The target was the Fe2OG dioxygenase domain of leucoanthocyanidin dioxygenase 1 from Oryza sativa subsp. indica.

Target sequence: LLLQLKINYYPRCPRPDLAVGVEAHTDVSALSFILHNGVPGLQVHHAGSWVTARPEPGTIVVHVGDALEILTNGRYTSVLHRGLVSRDAVRLSWVVFCEP

Starting minibinder sequence: GISVTVEPNSILIVVTDADEDDISAAFSADDDDKEKKLTIKAGDQKLILKFPEDFDDPDDLKDSVEFVSDDVPVKVN

A model of the two together, with the target as the first chain:
Amino acid sequence: LLLQLKINYYPRCPRPDLAVGVEAHTDVSALSFILHNGVPGLQVHHAGSWVTARPEPGTIVVHVGDALEILTNGRYTSVLHRGLVSRDAVRLSWVVFCEP
Amino acid sequence: GISVTVEPNSILIVVTDADEDDISAAFSADDDDKEKKLTIKAGDQKLILKFPEDFDDPDDLKDSVEFVSDDVPVKVN
């Protein structure tokens, strides 16, 4: 069994329109559970556009990863997502990567 | 076992070679207690990460988190 927890720190950026905190990607995991500090910045690619996952209090974002896509022969597809930076606030994320 | 790698802007915690029944994690935060704590247990190993009240705006992530470990290797890059 392999479990990973990654805590990511995204510093304030003076020109957030010119920067991406983390480039668009998919996770290798089966599932990814993403906790947040209430600062918006997580976007998912859906139907040809980027949609912001609003950081509602008390919520956790769940993403399908590459491993689950492979195990299900594409029935569940891996989530393309990216992280933006903020001018006025530090963004923190806690990600638990679960392997099959 | 539990291992920790600390980078300037991230902390990676990896749990390997543990029975699923022997793994637990608990996050504690109290509105009156300005300390947030993550406790991870795997077999005989225990890792506690303590996050100070100003963690939402830290100057340096690696200096802001206290590690209380029970035989857990911690690598700082």

All structures and effects described here were computed, and none was measured in an experiment.

## Design 1: I11F

The first swap put phenylalanine at Ile11, in the binder's second strand. The starting design could not be placed reliably on the target, so this residue's contacts were unknown. With I11F made, the starting design was predicted to remain the better binder, and it stayed the incumbent. The variant had no reliable placement either, leaving the result unexplained.

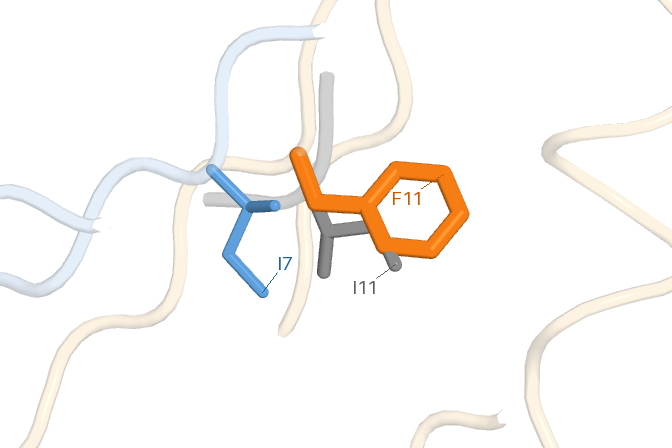
I11F near target Ile7, with the old side chain in gray, the new one in orange and the target in blue. The close-ups each come from a single predicted structure, whose polar contacts are dashed; a bond that most other predictions lack is treated as absent in the text.

## Design 2: L12F+D56K

Binder Leu12, in the second strand, became phenylalanine, and loop residue Asp56 became lysine. Neither had known contacts. Compared with the incumbent, this design showed a predicted gain in affinity, and both swaps were carried forward.

A defined complex now appeared, with the binder's second strand hydrogen-bonded alongside a target strand. Phe12 lay against target Gln4, Leu5 and Lys6, while Lys56 grazed target Val90. The broad ring may have steadied the pairing, but neither swap could be credited alone.

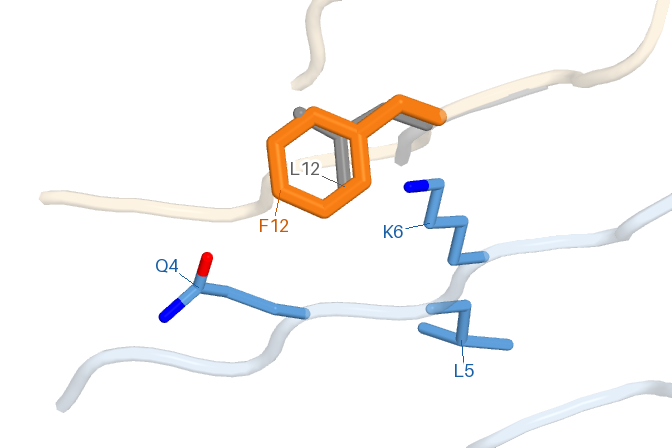
L12F beside target Gln4, Leu5 and Lys6.

## Design 3: N9I

Binder loop residue Asn9 rested against target Tyr9, and their backbones shared a hydrogen bond. In the N9I variant, the modelled interaction was greatly weakened. No dependable binding position remained. Asparagine readily adopts turn conformations that branched isoleucine resists, so the swap may have strained the loop.

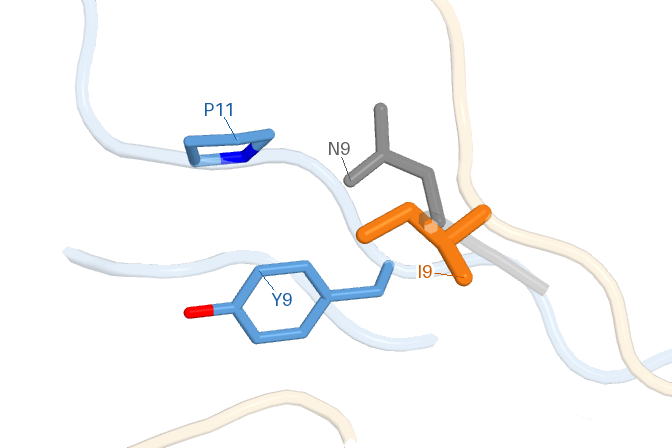
N9I with target Tyr9 and Pro11.

## Design 4: I11L

In the incumbent, Ile11 packed against target Ile7 and paired with it backbone to backbone. Making I11L was predicted to leave the incumbent by far the better binder. The variant's placement was uncertain. Since leucine matches isoleucine in size, shape probably mattered: isoleucine branches next to the backbone, which suits a strand.

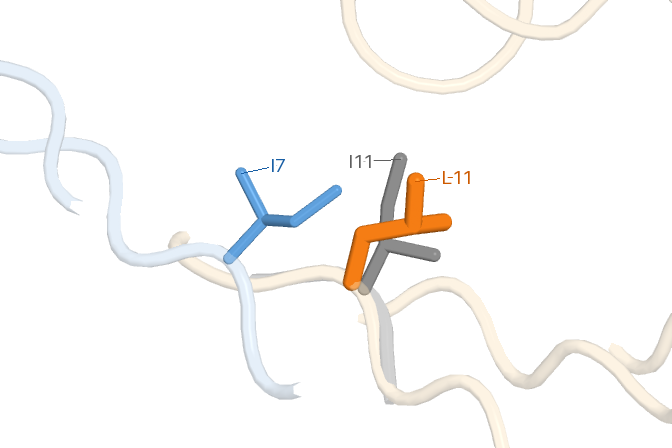
I11L opposite target Ile7.

## Design 5: I11K+P58G

Lysine replaced binder Ile11, the partner of target Ile7. Glycine replaced binder loop residue Pro58, which touched target Tyr9 and Val90 and hydrogen-bonded to Tyr9 through its backbone. Relative to the incumbent, this design showed a large loss of predicted affinity and no trustworthy contacts. A charge in a nonpolar patch, a looser loop, or both could have been responsible.

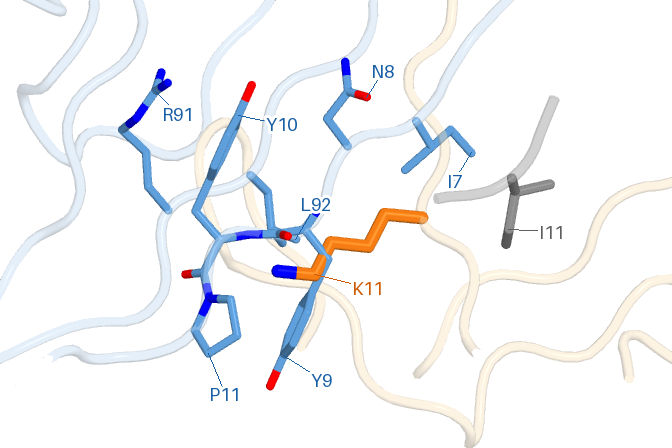
I11K, with the variant overlaid on the earlier design's pose, among target Ile7, Asn8, Tyr9, Tyr10, Pro11, Arg91 and Leu92.

## Design 6: A18Y+I23M

Binder Ala18, in a loop, brushed target Leu1, while Ile23, in the binder's third strand, brushed target Leu1 and Leu3. In the A18Y+I23M variant, the computed interaction was weakened. The complex was too uncertain to show whether the bulky tyrosine or the flexible methionine was the cause.

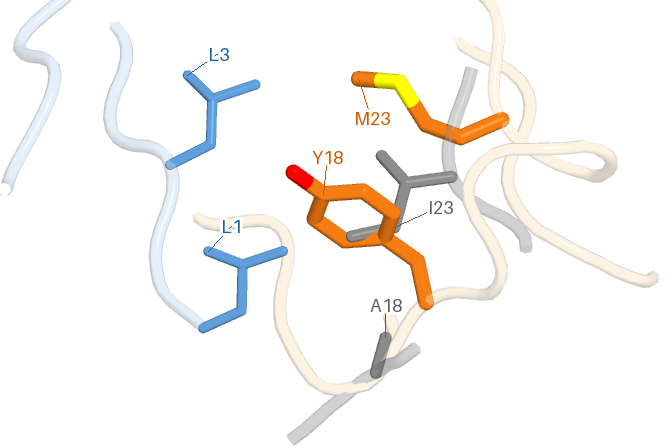
A18Y+I23M near target Leu1 and Leu3.

## Design 7: V15Y+D17Y

Binder Val15 shared a backbone hydrogen bond with target Leu3, and binder loop residue Asp17 just reached target Leu1. With both changed to tyrosine, the incumbent was expected to be much the better binder. No clear binding mode emerged. Two large rings may have crowded this end of the paired strands, though their effects were not separated.

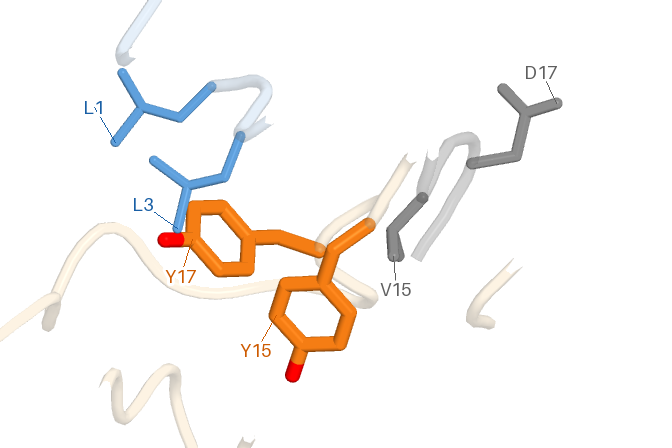
V15Y+D17Y near target Leu1 and Leu3.

## Design 8: F51R

Phe51, in the binder's fifth strand, pressed against target Ile7. In comparison to the incumbent, the binder carrying F51R showed a steep drop in predicted affinity. It could not be positioned with confidence. Charged arginine was probably a poor substitute for a nonpolar ring against a hydrocarbon side chain.

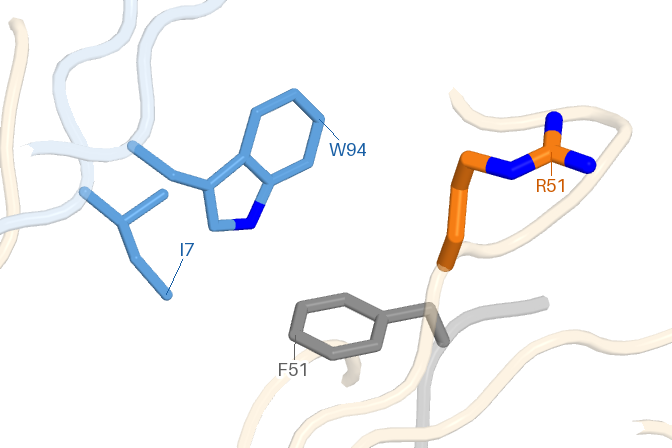
F51R, with the variant overlaid on the earlier design's pose, beside target Ile7 and Trp94.

## Design 9: D60P

Binder loop residue Asp60 made only glancing contact with target Tyr9. In the D60P variant, the predicted interaction was weakened. There were no reliable contacts to explain this, although proline restricts the backbone and may have bent the loop out of shape.

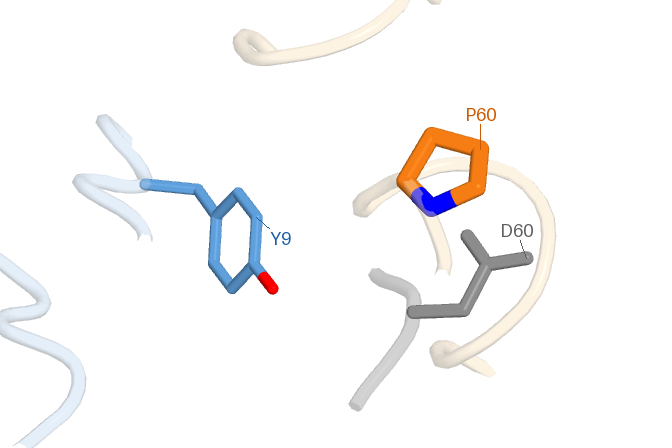
D60P near target Tyr9.

## Design 10: F51W

This swap enlarged binder Phe51, which sat against target Ile7, to tryptophan. With F51W in place, the incumbent was predicted to bind far better than the variant. The binding arrangement became uncertain. Aromatic character alone seemed insufficient, and the double ring may have been too large for the space.

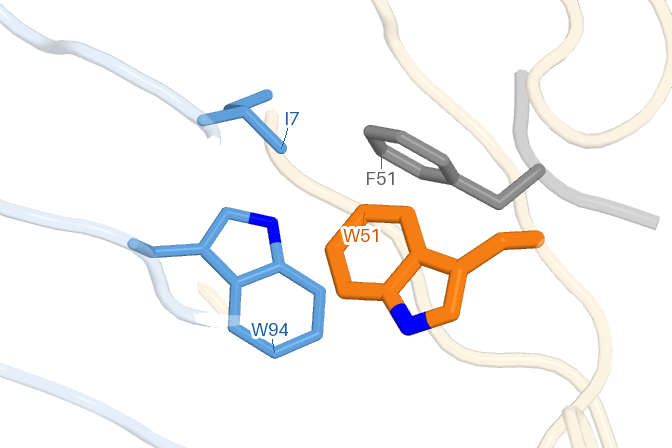
F51W beside target Ile7 and Trp94.

## Design 11: S10Q+I11V

Binder Ser10 lightly touched target Lys6, Ile7 and Asn8, and its neighbor Ile11 paired with target Ile7. Against the incumbent, the binder carrying S10Q+I11V showed a large loss of computed affinity and had no settled position. Valine kept the branching but was one carbon smaller, perhaps loosening the packing. The longer glutamine could equally have interfered.

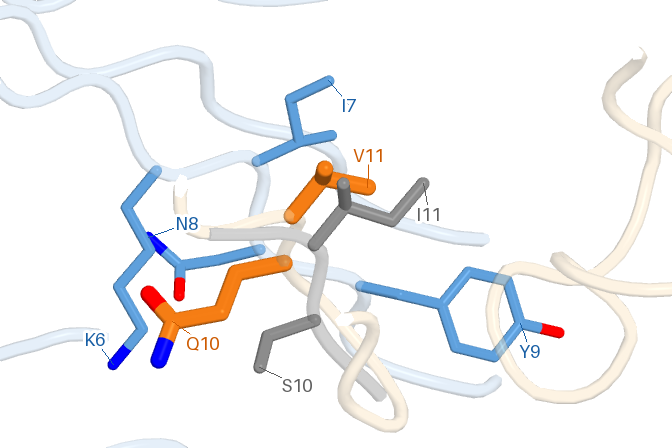
S10Q+I11V, with the variant overlaid on the earlier design's pose, alongside target Lys6, Ile7, Asn8 and Tyr9.

## Design 12: F12T

Binder Phe12 covered target Gln4, Leu5 and Lys6. In the F12T variant, the modelled interaction was weakened, and the complex was no longer well defined. Threonine suits strands but offers little surface, which suggested that the ring's broad contact was useful here.

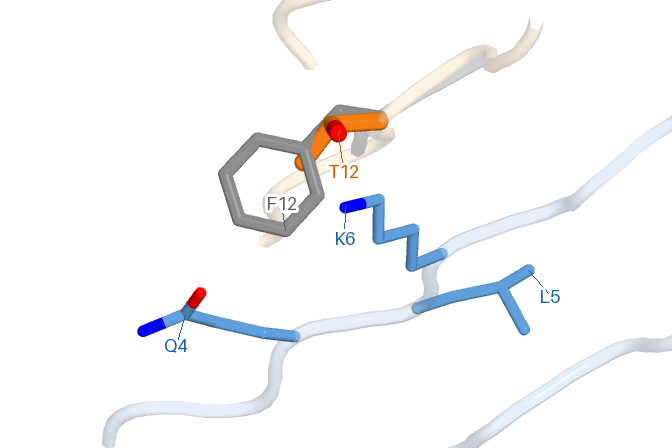
F12T beside target Gln4, Leu5 and Lys6.

## Design 13: N9G

Glycine replaced binder Asn9, which leaned on target Tyr9 and bonded to its backbone. Making N9G was expected to leave the incumbent the better binder. The variant lacked a credible placement. Glycine tolerates turns but has no side chain to pack, possibly explaining why it fell short, though by less than isoleucine had.

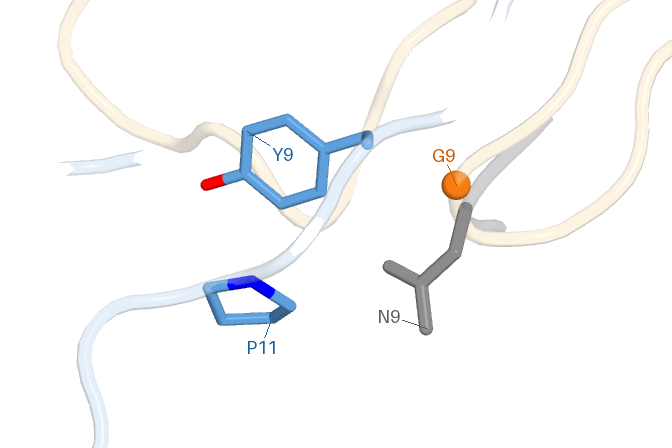
N9G, with the variant overlaid on the earlier design's pose, near target Tyr9 and Pro11.

## Design 14: L61F

Binder loop residue Leu61 rested on target Tyr9. Compared with the incumbent, the binder carrying L61F showed a large gain in predicted affinity and became the new incumbent.

Phe61 reached target Ile7 as well as Tyr9. Elsewhere, binder Phe27 gained packing with target Leu35 and Trp94, and binder Lys36 with Trp94. Binder Val14 lost contact with target Gln4, and binder Asp57 lost its salt bridge to target Arg12. The larger ring probably filled out the nonpolar interface and helped seat the binder across the target's sheet.

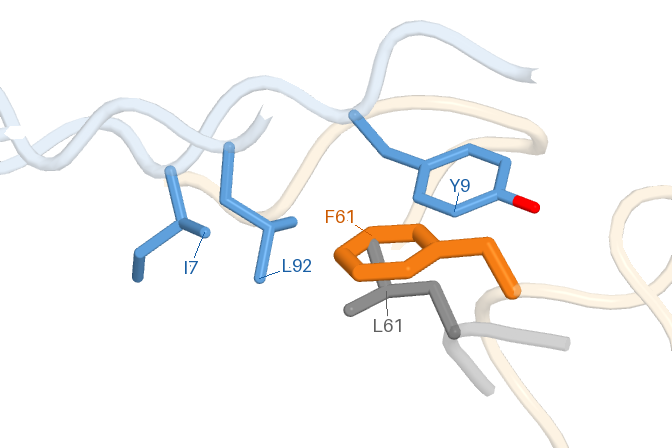
L61F among target Ile7, Tyr9 and Leu92.

## Design 15: L49V

Leu49, in the binder's fifth strand, only grazed target Ile7. In the L49V variant, the predicted interaction was greatly weakened. Val49 made no consistent target contact. Binder Ser10 gained packing with target Lys6, but binder Phe27, Lys36 and Leu38 lost theirs with target Leu35, Trp94 and Leu5, respectively. Leucine's length may have supported the residues that met the target directly.

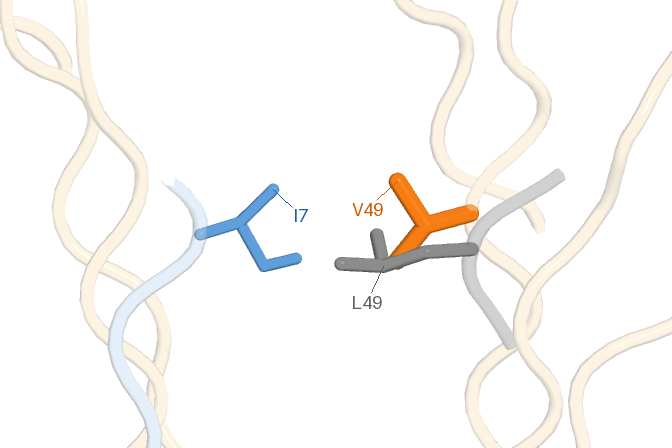
L49V near target Ile7.

## Design 16: A25L

Ala25, in the binder's third strand, had no consistent contact with the target. With A25L made, the incumbent was predicted to be outperformed, and the swap was kept.

Leu25 packed against target Leu5 and Val96. Binder Ile40 also met Leu5, while binder Phe12 lost contact with target Gln4. Leucine likely filled a nonpolar gap that alanine was too short to span.

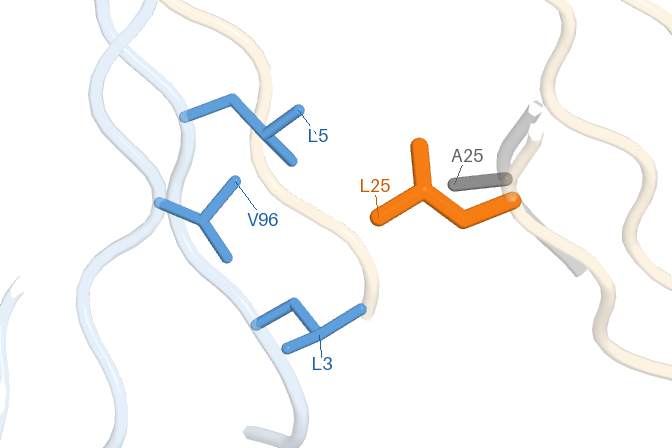
A25L among target Leu3, Leu5 and Val96.

## Design 17: F55G

Binder loop residue Phe55 nestled against target Tyr9, Val90 and Leu92, and its backbone hydrogen-bonded to target Arg12. Relative to the incumbent, the F55G design showed a large loss of modelled affinity.

The binder shifted, leaving Gly55 skimming target Asn37. Binder Phe12 regained target Gln4, but binder Asp54 lost its salt bridge to Arg12. Target Leu2 lost both its backbone bond to binder Val15 and its packing with binder Ile23. The ring had probably anchored the binder's position.

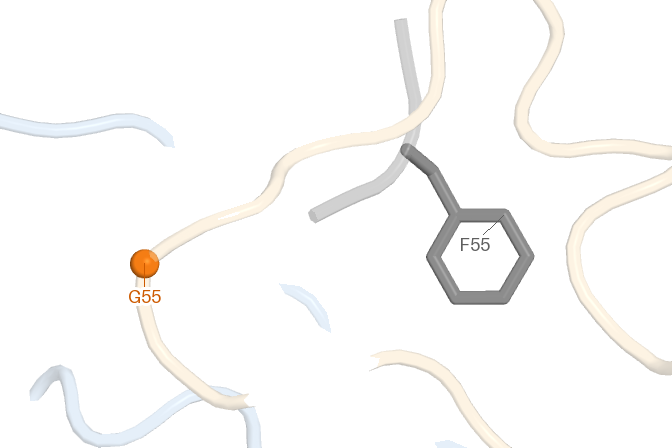
F55G, with the old binder overlaid on the new pose and no target residue near enough to draw.

## Design 18: F51Y

Binder Phe51 now touched both target Ile7 and Trp94. In the F51Y variant, the computed interaction was sharply weakened.

Tyr51 kept only Trp94. Binder Phe12 regained target Gln4, but binder Leu25 and Lys36 parted from target Leu5 and Trp94, respectively, and binder Val15 lost its bond to target Leu2. As with arginine and tryptophan, extra size or polarity seemed unwelcome at this site.

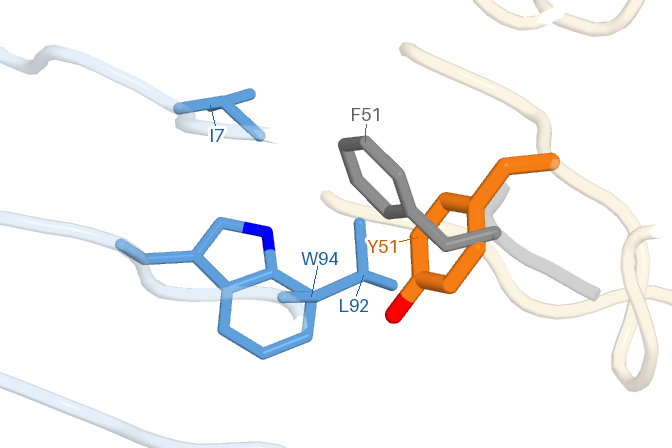
F51Y among target Ile7, Leu92 and Trp94.

## Design 19: F27W

Phe27, in the binder's third strand, lay against target Leu35 and Trp94. Making F27W was predicted to leave the incumbent the better binder.

Trp27 kept both partners, and binder Phe12, Ile23 and Leu25 gained target Gln4, Leu1 and Leu3, respectively. However, binder Ile13 lost packing with target Leu5, and target Leu2 lost its links to binder Val15 and Ile23. The bigger ring may have nudged the paired strands out of their best fit.

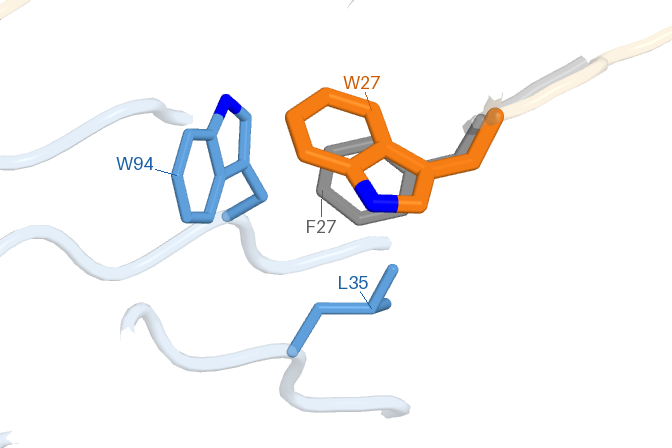
F27W beside target Leu35 and Trp94.

## What the predictions favored

The best design was Design 16, carrying L12F+A25L+D56K+L61F, and it was predicted to bind far better than the start.

Final sequence: GISVTVEPNSIFIVVTDADEDDISLAFSADDDDKEKKLTIKAGDQKLILKFPEDFKDPDDFKDSVEFVSDDVPVKVN

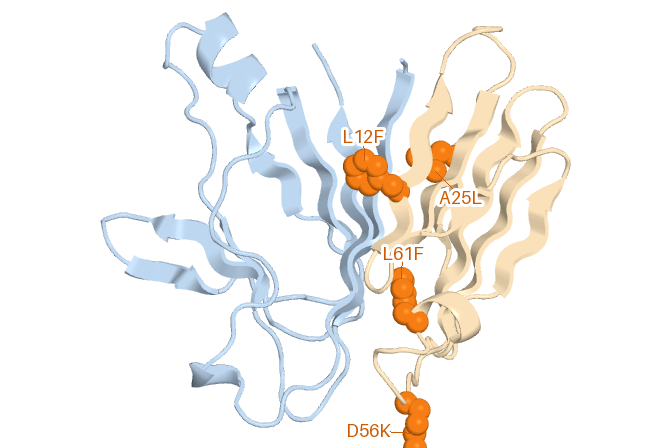
The final complex, with the target in pale blue, the binder in pale orange and side chains that differ from the start as orange spheres.

The confidently modelled final interface rested on backbone pairing: binder Asn9, Ile11 and Ile13 bonded to target Tyr9, Ile7 and Leu5, respectively, and binder Val15 to target Leu2 and Leu3. Along this stretch of the binder, the predictions favored asparagine at 9, isoleucine at 11 and a broad ring at 12.

Beside the paired strands, they favored closely fitted nonpolar side chains. Binder Leu25 covered target Leu5 and Val96, and binder Phe27 covered target Leu35 and Trp94. Binder Phe51, Phe55 and Phe61 gathered around target Ile7 and Tyr9, with binder Leu49 as a likely support. Binder Asp54 added a salt bridge to target Arg12.

The predictions disfavored shrinking binder positions 12, 49 or 55, enlarging the rings at 27 or 51, adding charge or a hydroxyl at 51, and placing proline at 60.